A lone cysteine sat on a strand of the binding site in the PDZ domain of human serine protease HTRA4, among hydrophobic, aromatic and charged side chains. This domain was the target for a 74-residue minibinder.

Target sequence: LQMLSLTVPLSEELKMHYPDFPDVSSGVYVCKVVEGTAAQSSGLRDHDVIVNINGKPITTTTDVVKALDSDSLSMAVLRGKDNLLLTVIPET

Starting binder: SLYERIERRFLEEKRRGNLIYGAAMFLVSEFLKIASIEEIRREVRRLKRRYSDDPRGVRFFSDMLEVLRMVVSV

This is the structural model for those sequences.
């Protein structure tokens, strides 16, 4: 899983190239979901925006890294117009 | 080649007057889909040297390198 903290400049460029991209300027943008990982098997996709994990707001990539200490991640993601809740079991 | 792909996108953005930080972030995110962080960093450094006489280009490639340092892999 490769990701960037979403910023206003990035969100503006993404909206220009992907019209369905969520209308948000905060969260963690998923750049690439690596094949064969827990992220892929949980249903996470490129272009998702992670906004909450286990009830805690997510605004930076550090927030996501800290959440990996949990045995299970309940991720709230924005995908186009949809709000999805994904369960991710981190690999040990 | 990755070098030629990145160069083509740079020249397109330069022609459009869009050598801005947001475009640097976007291009890094797009090239991550087809190459590793290290591969992209290597080619961007080569391009920065190639275009060393273009201050806007140098800034743009430096922005891409900064964005690459911000990418988190887990």
């Amino acid at each position: 899983l490769q990701m960037l903290s979403l910023t206003v400049p990035l969100s503006e460029e993404l909206k220009m190239h992907y019209p369905d991209f969520p209308d948000v300027s905060s969260g963690v943008y998923v750049c690439k979901v690596v094949e064969g990982t827990a992220a892929q098997s949980s249903g996470l996709r490129d272009h998702d925006v992670i906004v909450n994990i286990n009830g805690k707001p997510i605004t930076t990539t550090t927030d996501v890294v800290k959440a990996l200490d949990s045995d299970s991640l309940s991720m709230a993601v924005l995908r186009g117009k949809d709000n999805l809740l994904l369960t991710v079991i981190p690999e040990t | 080649s990755l070098y030629e792909r990145i160069e083509r996108r740079f020249l397109e953005e330069k022609r459009r007057g869009n050598l801005i930080y947001g475009a640097a972030m976007f291009l890094v995110s797009e090239f991550l889909k087809i190459a590793s962080i290290e591969e992209i960093r290597r080619e961007v450094r080569r391009l920065k040297r190639r275009y060393s006489d273009d201050p806007r280009g140098v800034r743009f490639f430096s922005d891409m390198l900064e964005v690459l340092r911000m990418v988190v892999s887990v």

All structures and binding changes here came from a computer model's assessment of predicted interfaces, and none was measured. Each mutant was built on the working design, the best binder so far, and displaced it only by ranking higher. Residues belong to the binder unless labelled as the target's.

### Mutant 1

G22N+L32V ranked lower than the starting design. In helix 2, N22 rested against target P9 and E13, which glycine had only grazed, while V32 kept leucine's contact with target C31. K33 also gained a backbone hydrogen bond with target K32. These added contacts did not explain the decline.

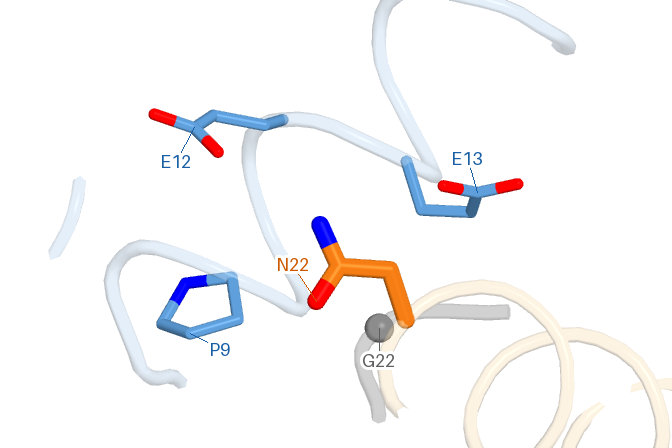
G22N near target P9, E12 and E13, with the old side chain gray, the new one orange and target residues blue. Each close-up shows one of several predicted models, with close polar atoms joined by dashes; the discussion ignores those that don't recur across predictions.

### Mutant 2

I20V left the ranking essentially unchanged. The loop isoleucine had only brushed target E13, and the shorter valine made no lasting contact, so that touch probably contributed little. The starting sequence remained the working design.

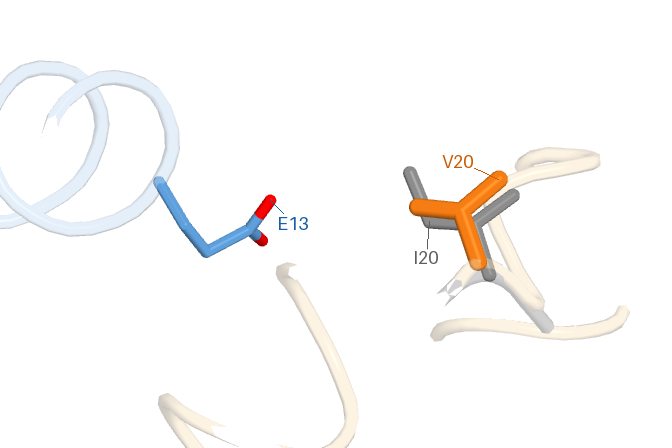
I20V beside target E13.

### Mutant 3

A23M+I37H+M70W+V74L was predicted to bind far more weakly. V74 had paired its backbone with target L1 and nestled against target L1, M3 and L68, whereas the other three positions had been marginal. The mutant could not be placed reliably. Crowding by larger side chains was plausible, but no single replacement could be blamed.

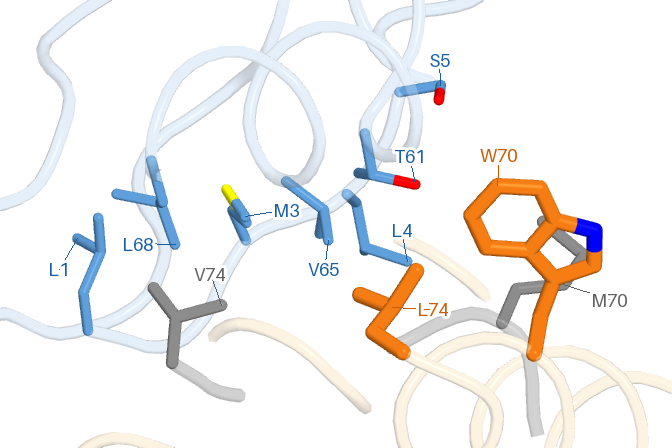
V74L and M70W laid onto the earlier design's pose, near target L1, M3, L4 and L68.

### Mutant 4

V71W ranked far lower. The valine, in the loop just before the binder's terminal strand, had leaned on target L4. With tryptophan there was no dependable model of the complex, suggesting that the bulky indole did not fit so near the paired strands.

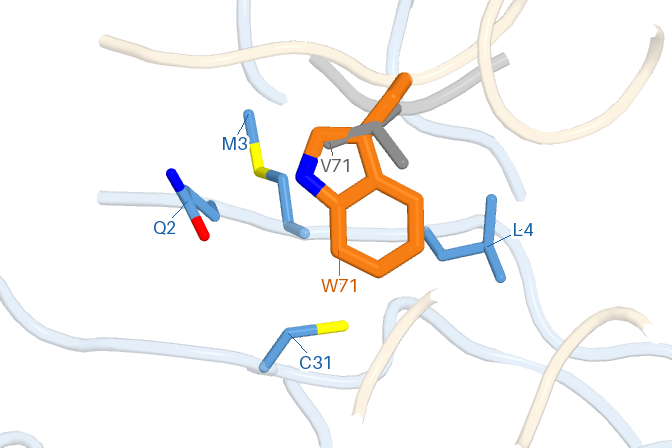
V71W with target Q2, M3, L4 and C31.

### Mutant 5

M25Q was predicted to bind more tightly and became the working design. Methionine in helix 2 had lain against target L10. Glutamine preserved that contact and added a hydrogen bond to target T7. The gain likely arose because glutamine has a similar reach but ends in an amide, a good partner for threonine.

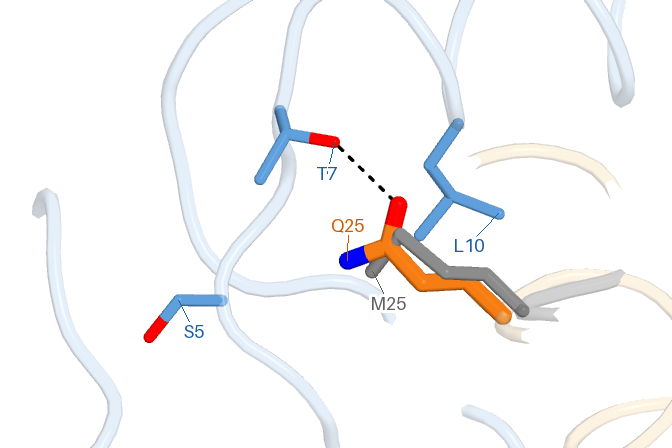
M25Q alongside target S5, T7 and L10.

### Mutant 6

S73M ranked far below the new working design. Serine had scarcely reached target L1 and Q2, and methionine made fuller contact with target Q2, so the contacts did not account for the drop. Since both neighbours, V72 and V74, hydrogen-bonded to the target's backbone, a long side chain here may have strained the pairing.

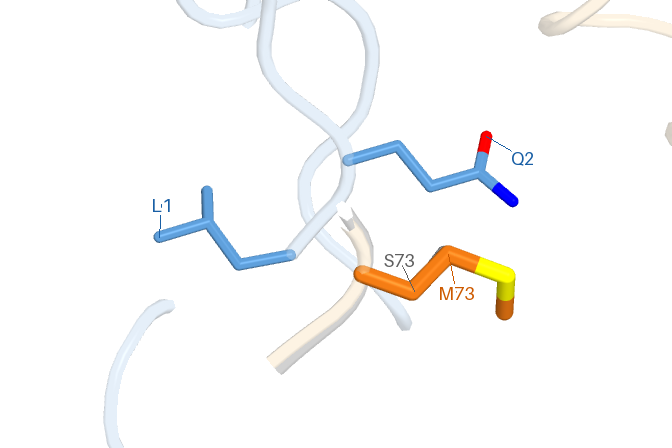
S73M next to target L1 and Q2.

### Mutant 7

With V67Y+V71M, predicted binding was much weaker. Both valines had pressed against target L4, and no trustworthy arrangement emerged after their replacement. As with V71W, that patch seemed to have little room for larger residues, although these two effects could not be separated.

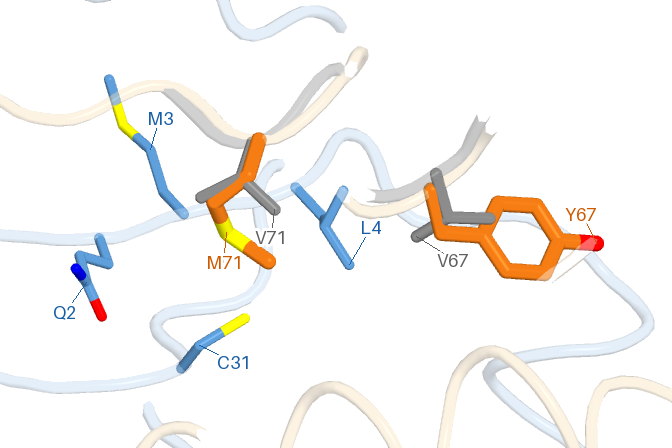
V71M and V67Y near target Q2, M3, L4 and C31.

### Mutant 8

A23I+Q25Y+F26D+V71I fell far down the ranking, and its position on the target was uncertain. Q25 had supplied the hydrogen bond to target T7, and the F26 ring had covered target E13, L14 and H17. Aspartate would remove that hydrophobic surface and put an acid near a glutamate, making F26D a reasonable but unproven suspect among the four.

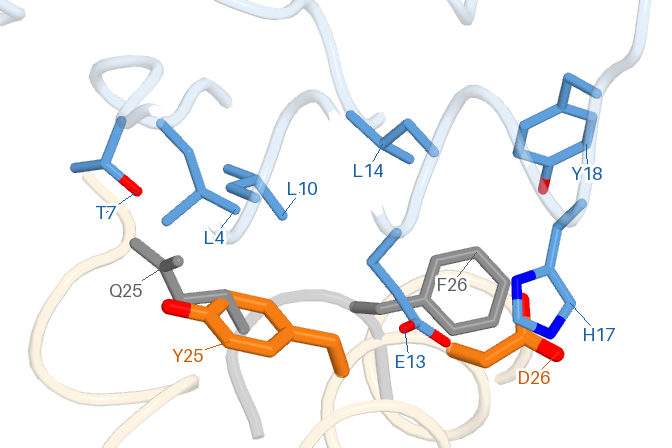
Q25Y and F26D with target T7, L10, E13, L14 and H17.

### Mutant 9

S29R+M70Q was predicted to bind much more weakly. The small S29 had sat against target C31, while M70 had only skimmed target M3 and L4. No reliable complex was obtained. Arginine may have been too large for the serine's place, though this pair did not isolate it.

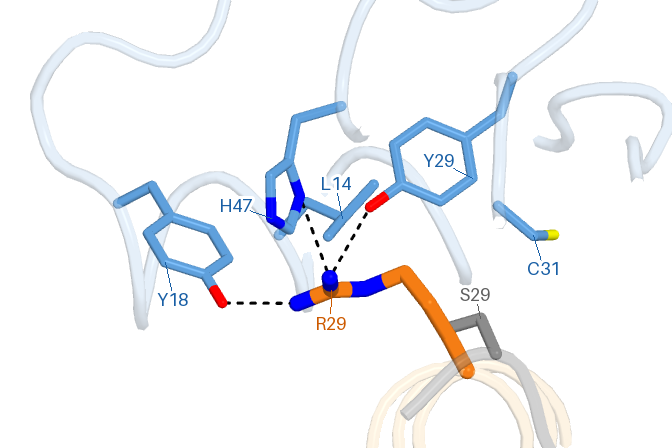
S29R among target L14, Y18, Y29, C31 and H47.

### Mutant 10

L32I+K33A ranked about level with the working design and was not kept. I32 still met target C31, and S29 picked up target Y29, but alanine gave up the lysine's hydrogen bonds to target Y18 and H47. Unless the other changes compensated, those bonds were worth little, perhaps because water satisfies an exposed lysine equally well.

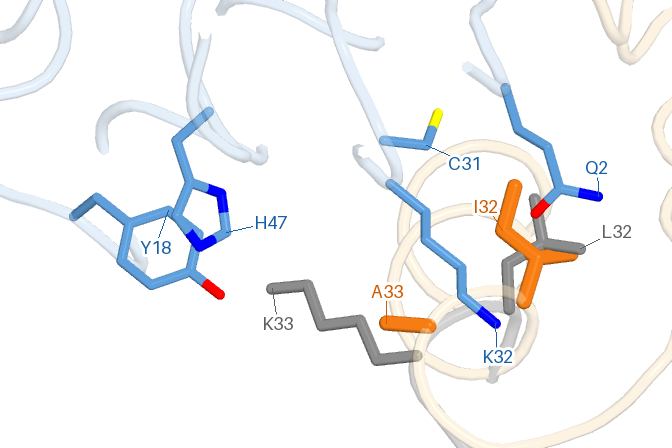
K33A and L32I near target Y18, C31, K32 and H47.

### Mutant 11

N18R+K33L ranked higher, and both replacements were carried forward. At loop position 18, a hydrogen bond to target E13 became a salt bridge, pairing arginine's positive charge with the carboxylate. L33 traded the lysine's bonds to target Y18 and H47 for packing against target D46. Either change, or both, could have produced the gain.

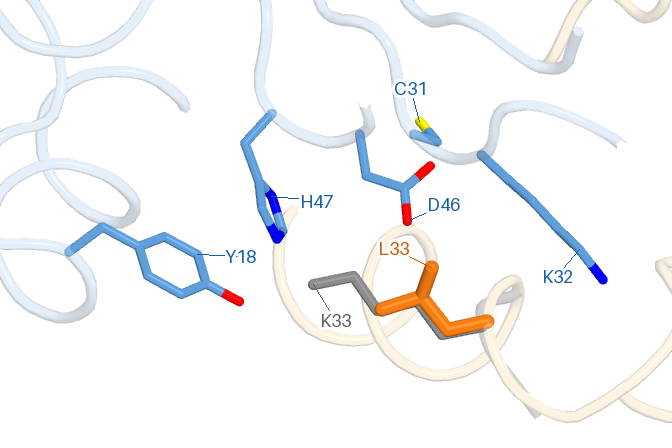
K33L with target Y18, D46 and H47.

### Mutant 12

E4R+R56E made no appreciable difference to predicted binding and was set aside. Neither position, in helices 1 and 4 respectively, held a contact with the target before or after, which probably explained why reversing both charges mattered so little.

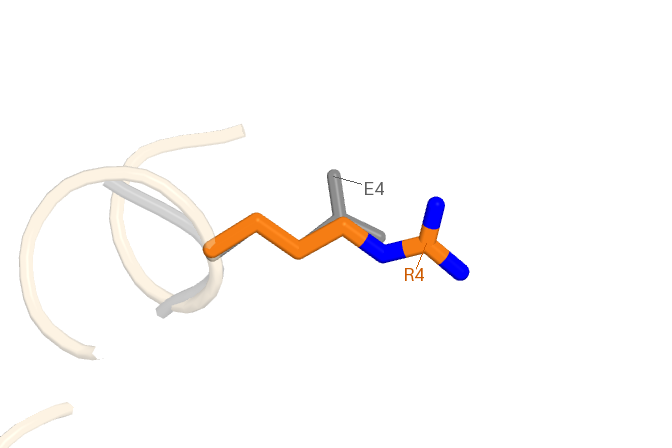
E4R, with no target residue close enough to draw.

### Mutant 13

F31L+L33K+E38D+R50E was predicted to bind more weakly. Only position 33 engaged the target, where lysine recovered its hydrogen bonds to target Y18 and H47 but lost the contact with target D46. This hinted that leucine was preferable, although the other replacements could have acted through the binder's fold or charge.

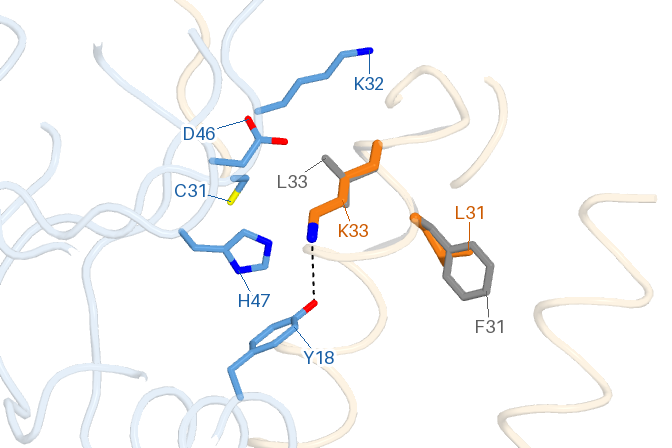
L33K and F31L, shown with target Y18, D46 and H47.

### Mutant 14

A23H+Q25W+E30Y+L33E ranked far lower and yielded no credible placement. It replaced three contacting residues of helix 2 at once: Q25 at target T7 and L10, E30 at target Y18, and L33 at target D46. Added bulk, lost hydrogen bonds and repulsion between E33 and target D46 were all possible causes.

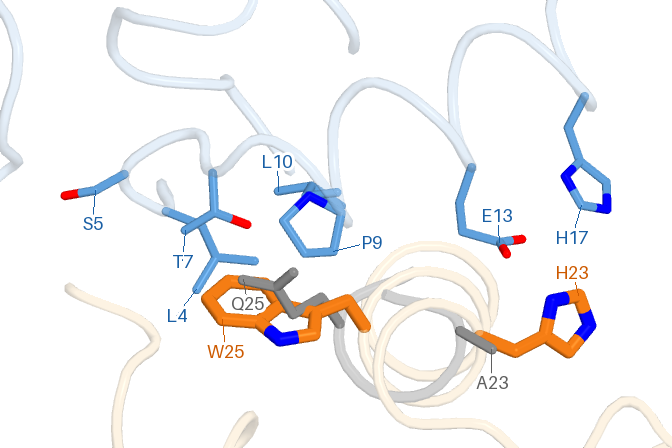
Q25W and A23H near target T7, P9, L10 and E13.

### Mutant 15

Predicted binding weakened with R18N+L33K+I34V+M70E. The salt bridge to target E13 reverted to a hydrogen bond, and the binder's own E13 came close to that same target acid. K33 bonded to target K32 and H47 instead of lying against target D46, and Q25 lost a hydrogen bond to the backbone of target L10. Contacts at 34 and 70 were unchanged, so the two reversions were the likelier cause.

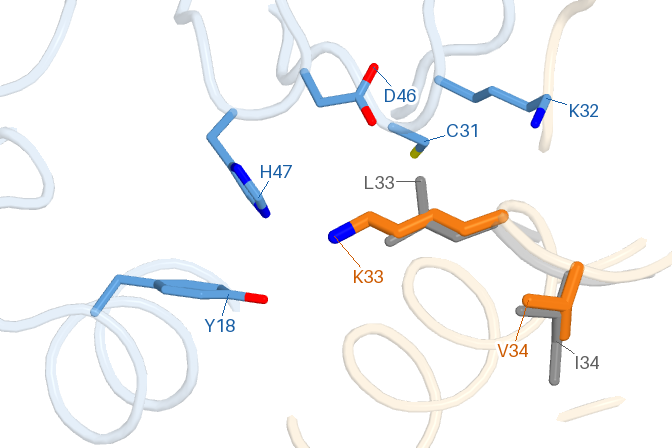
L33K and I34V with target K32, D46 and H47.

### Mutant 16

M70Q alone ranked about the same and was not adopted. Like methionine, glutamine at this helix 4 position only grazed target M3 and L4. That tolerance pointed to S29R as the main problem in mutant 9.

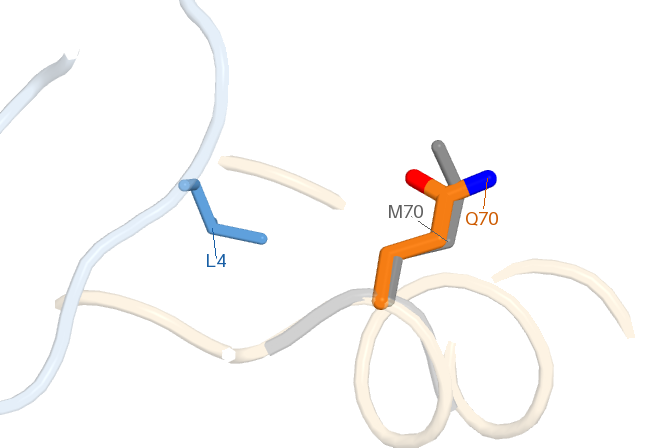
M70Q beside target L4.

### Mutant 17

Y21I+R56E+E66R+M70Q was predicted to bind more tightly, and all four entered the working design. Tyrosine had made no stable contact, whereas I21 settled against target P9, a suitable partner for an aliphatic side chain. S29 also gained contact with target Y29. Positions 56 and 66 stayed off the interface and 70 remained marginal, so Y21I was the most plausible contributor, though it was not tested alone.

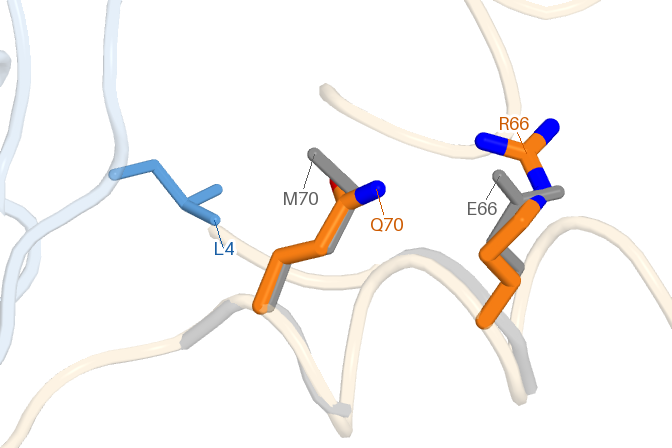
M70Q and E66R, shown with target L4.

### Mutant 18

V71Y ranked far lower. Tyrosine spread across target Q2, M3, L4 and C31, where valine had met only target L4. Meanwhile, S29 lost target Y29, L33 lost target D46 and V67 lost target L4, although F26 gained target Y18. The ring seemed to act as a wedge, gathering local contacts at the expense of the wider fit.

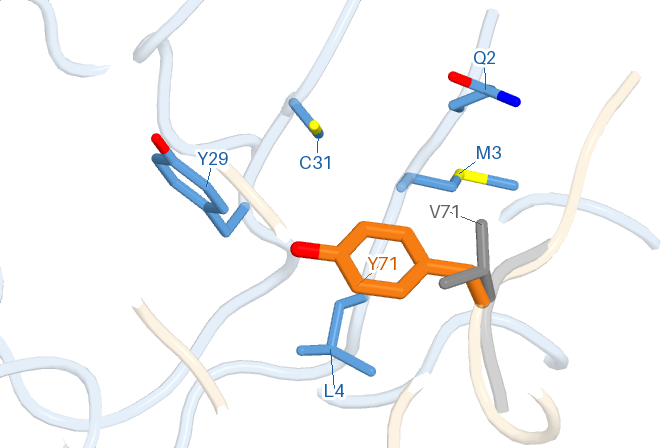
V71Y among target Q2, M3, L4, Y29 and C31.

### Mutant 19

I21Y+L33K was predicted to bind more weakly. Restoring these starting residues removed the contacts with target P9 and D46, and S29 parted from target Y29. The lysine's renewed hydrogen bonds to target Y18 and H47 apparently did not make up for the lost packing.

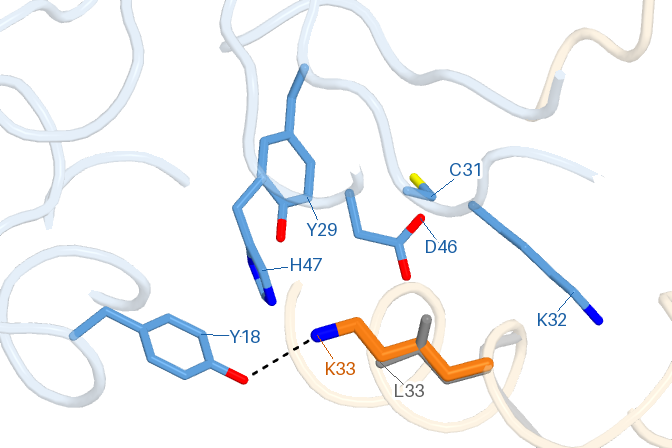
L33K near target Y18, Y29, D46 and H47.

### The final design

The best design was mutant 17, which ranked far higher than the start and carried N18R+Y21I+M25Q+K33L+R56E+E66R+M70Q.

Final sequence: SLYERIERRFLEEKRRGRLIIGAAQFLVSEFLLIASIEEIRREVRRLKRRYSDDPEGVRFFSDMLRVLRQVVSV

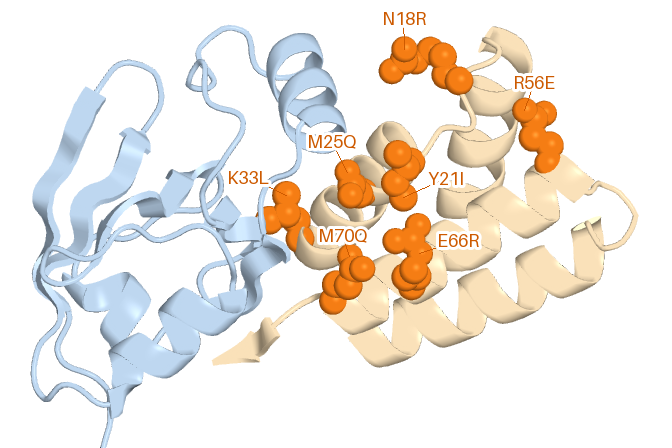
The whole final complex, with the target pale blue, the binder pale orange and side chains that differ from the start as orange spheres.

### What the target wanted

The predictions favored a binder that held on in two places. One was a short terminal strand, where V72 and V74 paired with the backbone of target M3 and L1 and reached target T61 and L68. Beside it, the compact V67 and V71 covered target L4. Every mutant that enlarged position 71 ranked far lower, including two that introduced only an aromatic ring, and so did the one that swapped S73 for methionine.

The other was helix 2 and the loop before it. The favored combination placed a positive R18 at target E13, an aliphatic I21 on target P9, the Q25 amide at target T7 and L10, and an aromatic F26 across target E13, L14 and H17. Further along came a small S29 by target Y29, a hydrogen-bonding E30 at target Y18, and leucines 32 and 33 against target C31 and D46. Among these, only the benefit of Q25 was shown by a single replacement.

On the less certain evidence of combined replacements, the predictions argued against aromatic bulk at 25, an acid at 26, arginine at 29 and a return to lysine at 33. Extra contacts alone were a poor guide: the higher-ranking designs added well-matched interactions along the helix and its loop while leaving the small residues in and beside the strand intact.